Mutating an antibody Fv against a GIY-YIG domain-containing protein

The surface this binder covers consists of a stretch of β-strand, the helices beside it and the C-terminal tail of its target, a GIY-YIG domain-containing protein from Pseudomonadota. The binder is an antibody Fv. Every structure and every effect on binding described here is computed, not measured.

Target sequence: MAWFVYLIECTDGSVYTGVAVDVERRYAEHAAGKGARYTRAHPPARLLARFPHPDRSSALKAEHAIKRLSASEKRALARQP

Starting Fv: VH: QVQLVQSGAEVKKPGSSVKVSCKASGGFFLFLYISWVRQAPGQGLEWMGWIETLSDFSNYAQKFQGRVIITADESSNTAYMELNSLKSEDTAVYYCAKQAWTRDKGTVYIPTGALYIWGQGTMVTVSS VL: DIVLTQTPLSLPVSLGDQASISCRSSQSLLDDDDDSYLHWYLQKPGQSPKLLIYKASNRFSGVPDRFSGSGSGTDFTLKISRVEAEDLGVYFCSQATSYFTYTFGAGTKLELK

The two are predicted to dock like this:
Amino acid sequence: MAWFVYLIECTDGSVYTGVAVDVERRYAEHAAGKGARYTRAHPPARLLARFPHPDRSSALKAEHAIKRLSASEKRALARQP
Amino acid sequence: QVQLVQSGAEVKKPGSSVKVSCKASGGFFLFLYISWVRQAPGQGLEWMGWIETLSDFSNYAQKFQGRVIITADESSNTAYMELNSLKSEDTAVYYCAKQAWTRDKGTVYIPTGALYIWGQGTMVTVSS
Amino acid sequence: DIVLTQTPLSLPVSLGDQASISCRSSQSLLDDDDDSYLHWYLQKPGQSPKLLIYKASNRFSGVPDRFSGSGSGTDFTLKISRVEAEDLGVYFCSQATSYFTYTFGAGTKLELK
Repeated sequence: MAWFVYLIECTDGSVYTGVAVDVERRYAEHAAGKGARYTRAHPPARLLARFPHPDRSSALKAEHAIKRLSASEKRALARQP
Repeated sequence: QVQLVQSGAEVKKPGSSVKVSCKASGGFFLFLYISWVRQAPGQGLEWMGWIETLSDFSNYAQKFQGRVIITADESSNTAYMELNSLKSEDTAVYYCAKQAWTRDKGTVYIPTGALYIWGQGTMVTVSS
Repeated sequence: DIVLTQTPLSLPVSLGDQASISCRSSQSLLDDDDDSYLHWYLQKPGQSPKLLIYKASNRFSGVPDRFSGSGSGTDFTLKISRVEAEDLGVYFCSQATSYFTYTFGAGTKLELK
């Protein structure tokens, strides 16, 4: 079962980083205001990207590394061909 | 565009190890999936494994589990493939290749497993 | 493991012919969105493989429109509408449905009669 690190663009231009198995369901929770504290204060605009990992541990390591990036760097990561 | 340049050809004896390098340049080397694929003379392509270079997480084909080590050095933008306990049947050209992302439902990118940038290949010959 | 079976293994052609290459999967390659994670590569003599088609039917950047891919699930086809000399070589299909383990077909050699 794949785990994903995902990126959400918020309406204020910030970029939220999270981890989930079912990214579409998790995004819908964020969009409905039932997600994280951050995305309740910073409404989501769209899902930018998701990056698969074979387990939760590897996804959390990648999430930790991605969270150190600026919003601009996260957008660049999401645009990689 | 990211470009992948591999280290030069090697001649090895059975039982030894080889470490092939794959340097990424000309692009954004922050979060890359790099696969290693080999091709024995006159044969098809055989996937060996991949690495995700930001977290250093690697995954290997079952056939190579225990013999292959794939690593990356973010400071030099270089991935490495080390194959241990070499046998004559390991004689092959070894390629590194970058996986393509594609949009899923418009705005979401997921890895497709498509290998769209390939290194030039490294011939490894194992003979006594 | 997912096995990809290519037919034919050798395809002799004349320049200007239409060519058709089959790739069949032992398991469905569909994801939840009906995308098939089946890709096509061309390897010309002495060169690295090059991506032609990704996700069954999408031409990669710079690939001529005489190449087209079709199929879904288990049965896939690569077509070349009019073969040119630069199209000669070995064609491989590949799958990446699990994201983490990949397999290749054995290849189809497109060669002059």

Binder residues carry H: for the heavy chain or L: for the light chain, and unprefixed residues belong to the target. Numbering runs sequentially along each chain. Each mutant is made from, and compared with, the best design so far, called the reference.

1. With H:Y109V, in CDR-H3, the Fv is predicted to bind much like the reference, which stays. Valine keeps tyrosine's main-chain hydrogen bond with Arg50 on the strand, but rests against Phe51 instead of Ala78. Nearby, H:Arg103 gains hydrogen bonds to the target backbone, while H:Asp104 loses its salt bridge with Arg50. Backbone pairing apparently does not require the ring.

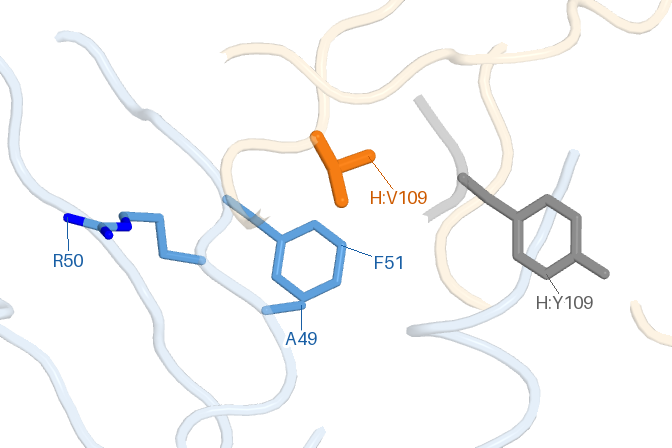
H:Y109V near Ala49, Arg50 and Phe51, with the old binder laid onto the new pose, the old side chain gray, the new one orange and target residues blue. The close-ups each come from a single predicted structure, whose polar contacts are dashed; the text follows the consensus of the predictions, so the two can differ.

2. H:I110D, in CDR-H3, is predicted to be neutral for binding and is not kept. Isoleucine lies against Arg50, whereas aspartate only grazes it and forms no salt bridge. An opposite charge nearby does not guarantee an ion pair.

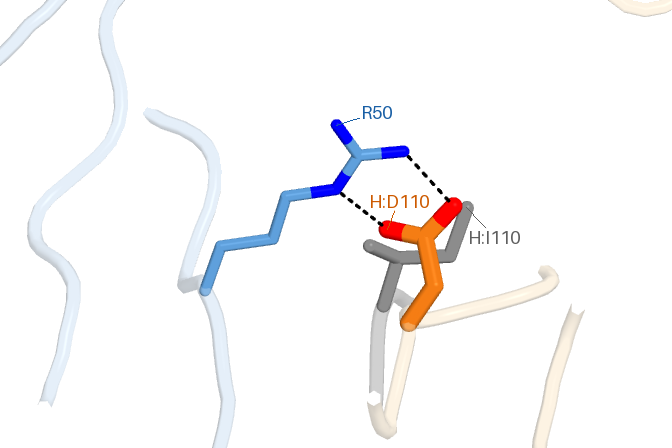
H:I110D beside Arg50.

3. Following H:V108G, in CDR-H3, the Fv is predicted to bind more strongly, and this mutant becomes the reference. Valine contacts Leu47, Ala49 and Arg50, while glycine hardly reaches the strand. The contacts do not explain the gain, though glycine's flexibility may help the loop settle.

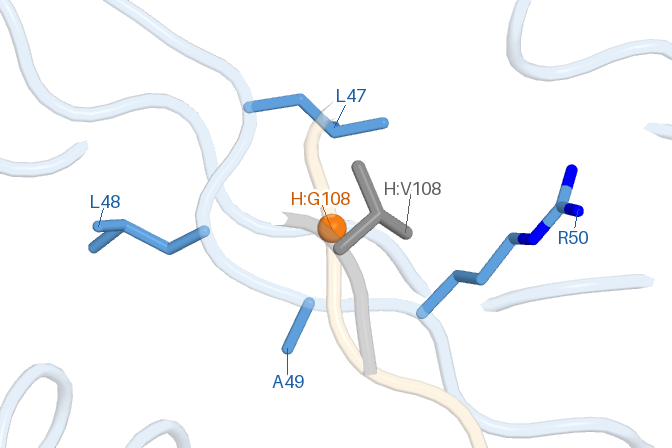
H:V108G alongside Leu47, Leu48, Ala49 and Arg50.

4. For H:F31T/H:E52Y, we expect weaker binding than the reference's, and the pair is dropped. Beforehand, H:Phe31 in CDR-H1 brushes Gln80 and H:Glu52 in CDR-H2 sits against His53. The mutant cannot be placed reliably on the target, so its contacts are unknown, and neither mutation can be blamed alone.

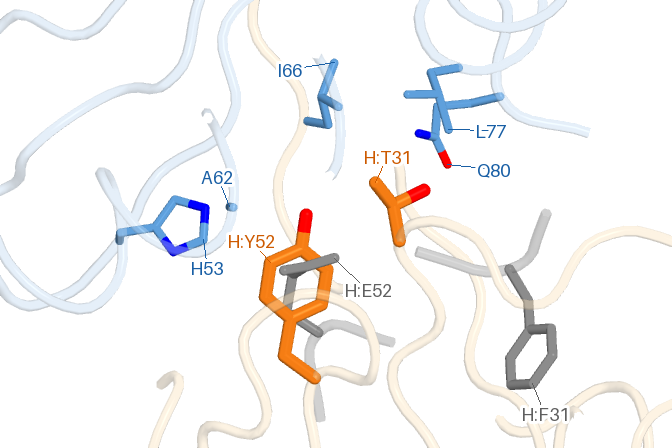
H:F31T/H:E52Y with His53, Ala62, Ile66, Leu77 and Gln80.

5. With H:L30R, in CDR-H1, modelled binding is about the same, so the reference stands. Leucine touches Leu77 and makes a backbone hydrogen bond to Gln80. Arginine instead forms a salt bridge with Glu73 on a helix, seemingly an even trade.

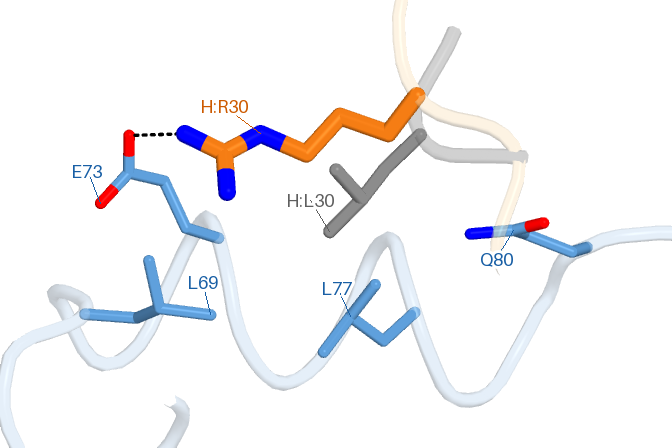
H:L30R among Leu69, Glu73, Leu77 and Gln80.

6. H:S55M, in CDR-H2, is predicted to be detrimental to binding and is discarded. Serine fits against Lys61 and Ala62, but the mutant has no dependable pose. Methionine may be too long for a site so close to the helix, although no contacts confirm this.

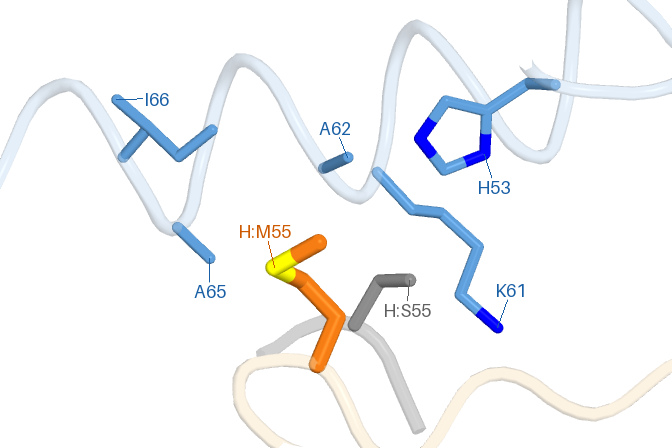
H:S55M with His53, Lys61, Ala62, Ala65 and Ile66.

7. Following H:F29Y, in CDR-H1, the Fv is expected to bind about as strongly as before, and phenylalanine stays. The old ring skims Gln80, while the new one leans on Ala76. That gain may be offset, since H:Leu30 loses its backbone hydrogen bond to Gln80 and H:Leu32 leaves Leu77.

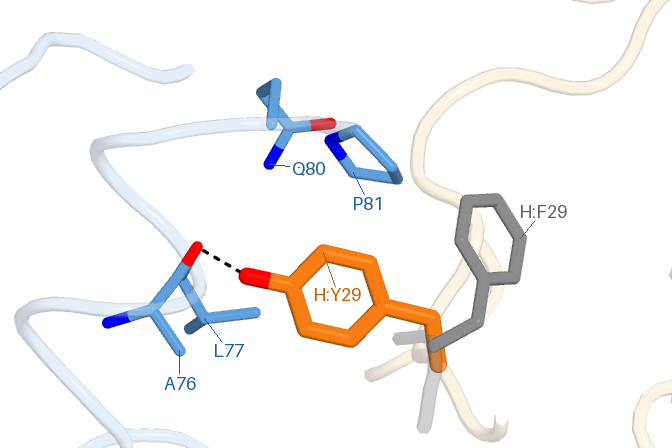
H:F29Y near Ala76, Leu77, Gln80 and Pro81.

8. For H:L54I/H:W101L, we expect stronger binding, and both mutations enter the reference. In CDR-H2, H:Leu54 meets only Ile66, whereas isoleucine also reaches Ala65 and Leu69. In CDR-H3, H:Leu101 retains tryptophan's contacts with Phe51 and Gln80. H:Phe57 gains His53, although the hydrogen bonds from H:Leu30 to Gln80 and H:Tyr33 to Pro52 disappear. A better hydrophobic fit is plausible, but the two contributions cannot be separated.

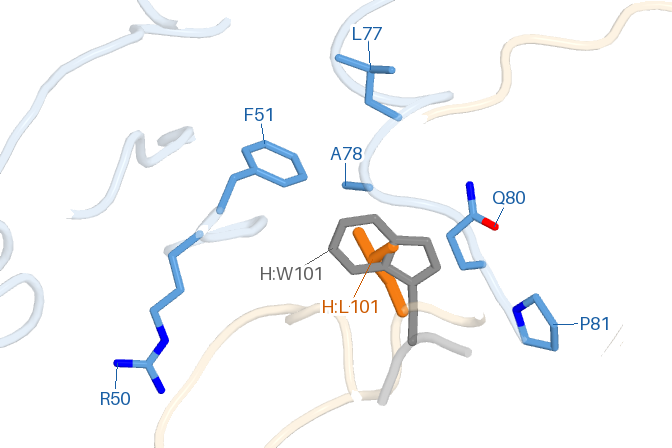
H:W101L with Arg50, Phe51, Leu77, Ala78, Gln80 and Pro81.

9. With H:L30V, the Fv is predicted to bind more loosely, so leucine remains. In the current reference it lies against Glu73, while valine finds no lasting partner. H:Tyr109 also loses Ala78. Since arginine is tolerated in mutant 5, reach may matter more here than hydrophobicity.

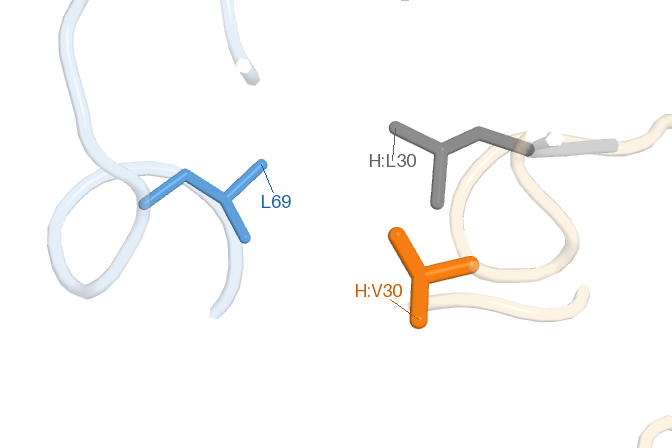
H:L30V near Leu69, with the old binder laid onto the new pose.

10. H:T112P, in CDR-H3, is predicted to harm binding and is set aside. Neither residue contacts the target consistently, yet the Fv shifts, separating H:Phe57 from His53 and H:Tyr109 from Ala78. Proline restricts the backbone and may reshape the loop.

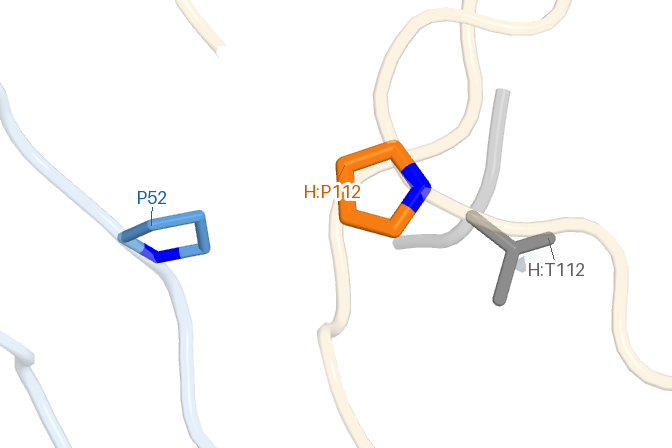
H:T112P near Pro52.

11. Following H:Y116D, in CDR-H3, predicted binding is stronger, and this mutant becomes the reference. Tyrosine rests on the terminal Pro81, while aspartate only just reaches Gln80. Meanwhile, H:Phe29 settles onto Leu69, Glu73 and Ala76. Removing bulk near the tail may let CDR-H1 engage this helical patch.

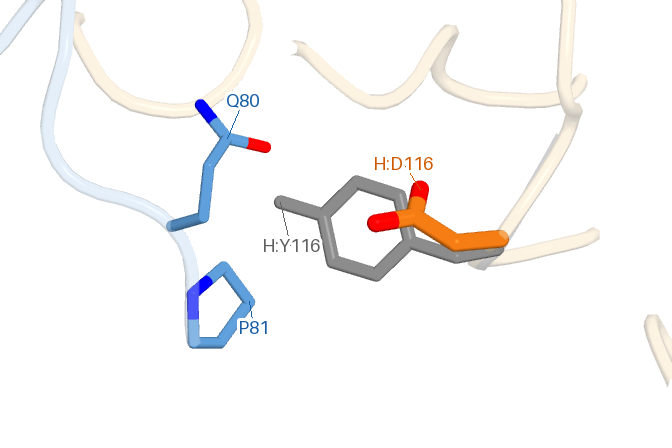
H:Y116D beside Gln80 and Pro81.

12. For H:Y109E, we expect weaker binding than the reference's, and tyrosine is retained. Glutamate preserves the main-chain hydrogen bonds with Leu48 and Arg50 and the contact with Ala49, but gives up Ala78 and Gln80. H:Thr107 also loses its backbone hydrogen bond to Arg50. Because valine is tolerated in mutant 1, charge in a largely nonpolar spot seems a likelier cause than the missing ring.

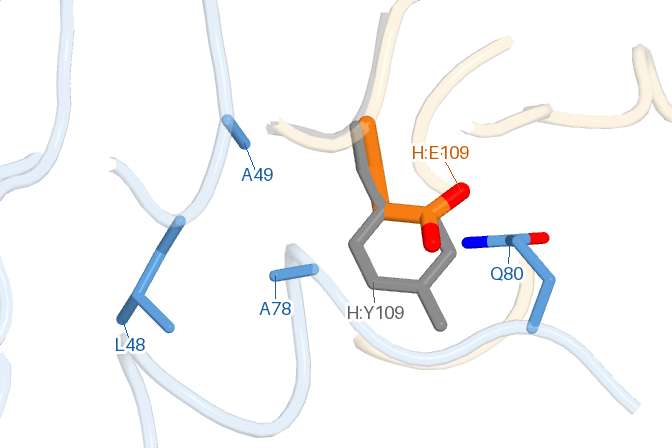
H:Y109E with Leu48, Ala49, Ala78 and Gln80.

13. With H:F31Y, the Fv is predicted to bind far more loosely, and the reference stands. Phenylalanine has no stable target contact, whereas tyrosine meets Leu77. However, the pose moves and H:Phe29 comes off Leu69, Glu73 and Ala76. The hydroxyl seems to favor a poorer arrangement, despite a new salt bridge between H:Asp104 and Arg50.

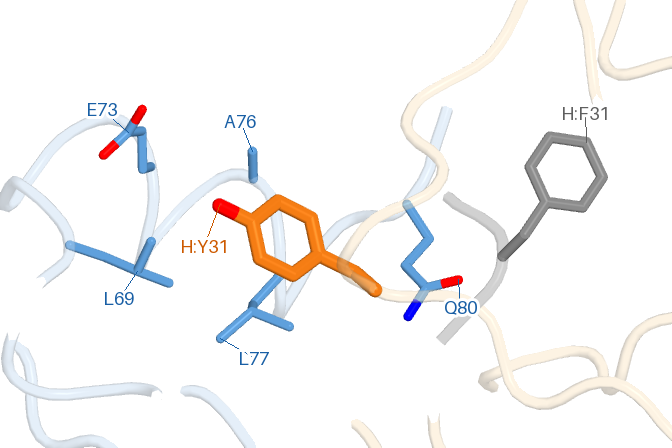
H:F31Y with Leu69, Glu73, Ala76, Leu77 and Gln80, the old binder laid onto the new pose.

14. H:G113V, in CDR-H3, is predicted to be highly detrimental to binding and is rejected. Neither glycine nor valine holds a target contact, but the Fv is displaced and H:Phe29 loses the same patch, while H:Phe31 picks up Leu77. The loop probably needs glycine's small size or its unusual backbone angles.

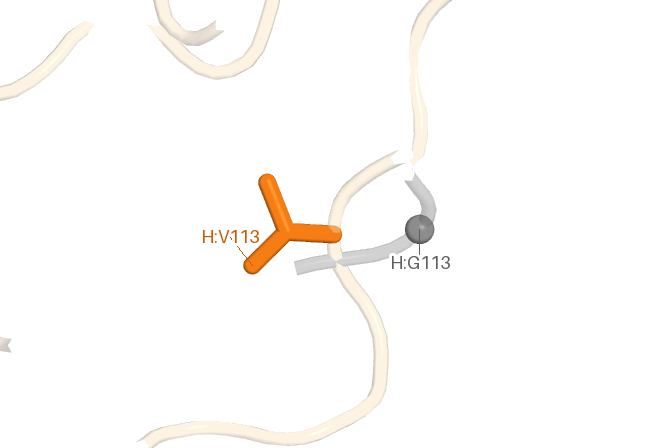
H:G113V, with no target residue close enough to be drawn.

15. Following H:E52L/L:S36N, the Fv is expected to bind much more weakly, and neither mutation is kept. H:Glu52 hydrogen-bonds to His53, which leucine cannot do and scarcely approaches. In CDR-L1, neither L:Ser36 nor its replacement engages the target steadily. H:Phe29 again leaves its patch. The lost hydrogen bond is a reasonable suspect, but H:Glu52 is never mutated alone.

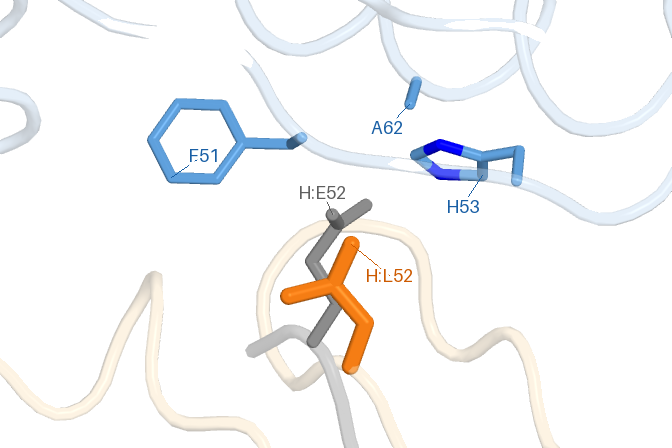
H:E52L near Phe51, His53 and Ala62.

The best design overall is mutant 11, which carries H:L54I/H:W101L/H:V108G/H:Y116D. It is predicted to bind far better than the starting Fv, and its interface is modelled with confidence.

Final Fv: VH: QVQLVQSGAEVKKPGSSVKVSCKASGGFFLFLYISWVRQAPGQGLEWMGWIETISDFSNYAQKFQGRVIITADESSNTAYMELNSLKSEDTAVYYCAKQALTRDKGTGYIPTGALDIWGQGTMVTVSS VL: DIVLTQTPLSLPVSLGDQASISCRSSQSLLDDDDDSYLHWYLQKPGQSPKLLIYKASNRFSGVPDRFSGSGSGTDFTLKISRVEAEDLGVYFCSQATSYFTYTFGAGTKLELK

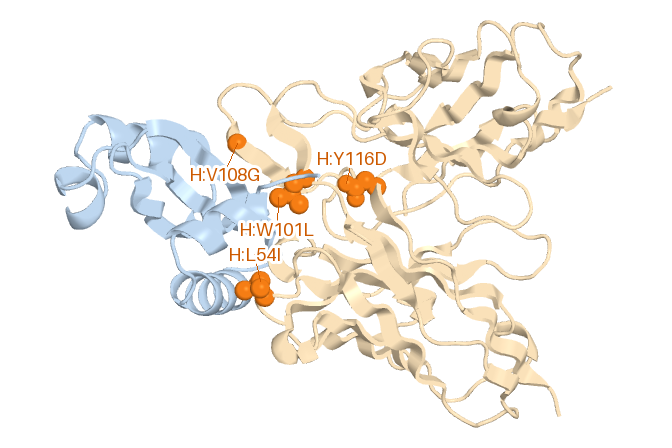
The whole final complex, with the target pale blue, the binder pale orange and the side chains that differ from the start as orange spheres.

What does this target want from a binder? Along the strand, the predictions favor main-chain pairing of H:109 with Leu48 and Arg50, an uncharged side chain at that position, and glycine just before it. Nonpolar and aromatic groups cover the rest of this stretch: H:Leu32, H:Tyr33 and H:Leu101 meet Phe51, while H:Phe57, H:Pro111, L:Tyr99 and L:Phe100 gather around Pro52 to Pro54.

On the helical side, they favor the ring of H:Phe29 lying across Leu69, Glu73, Ala76 and Leu77, an arrangement that appears when aspartate replaces tyrosine at H:116 and is largely lost in every severe setback. They also favor a side chain with reach at H:30, a small one at H:55, and H:Ile54 together with H:Leu101. Polar contacts complete the modelled interface, joining H:Glu52 to His53, H:Glu74 to Arg68 and H:Lys98 to Gln80.

The predictions argue against glutamate at H:109, valine at H:30, methionine at H:55 and, less certainly, replacing H:Glu52. They also disfavor tyrosine at H:31, proline at H:112 and valine at H:113, all positions that lack a steady target contact yet appear to help set the pose.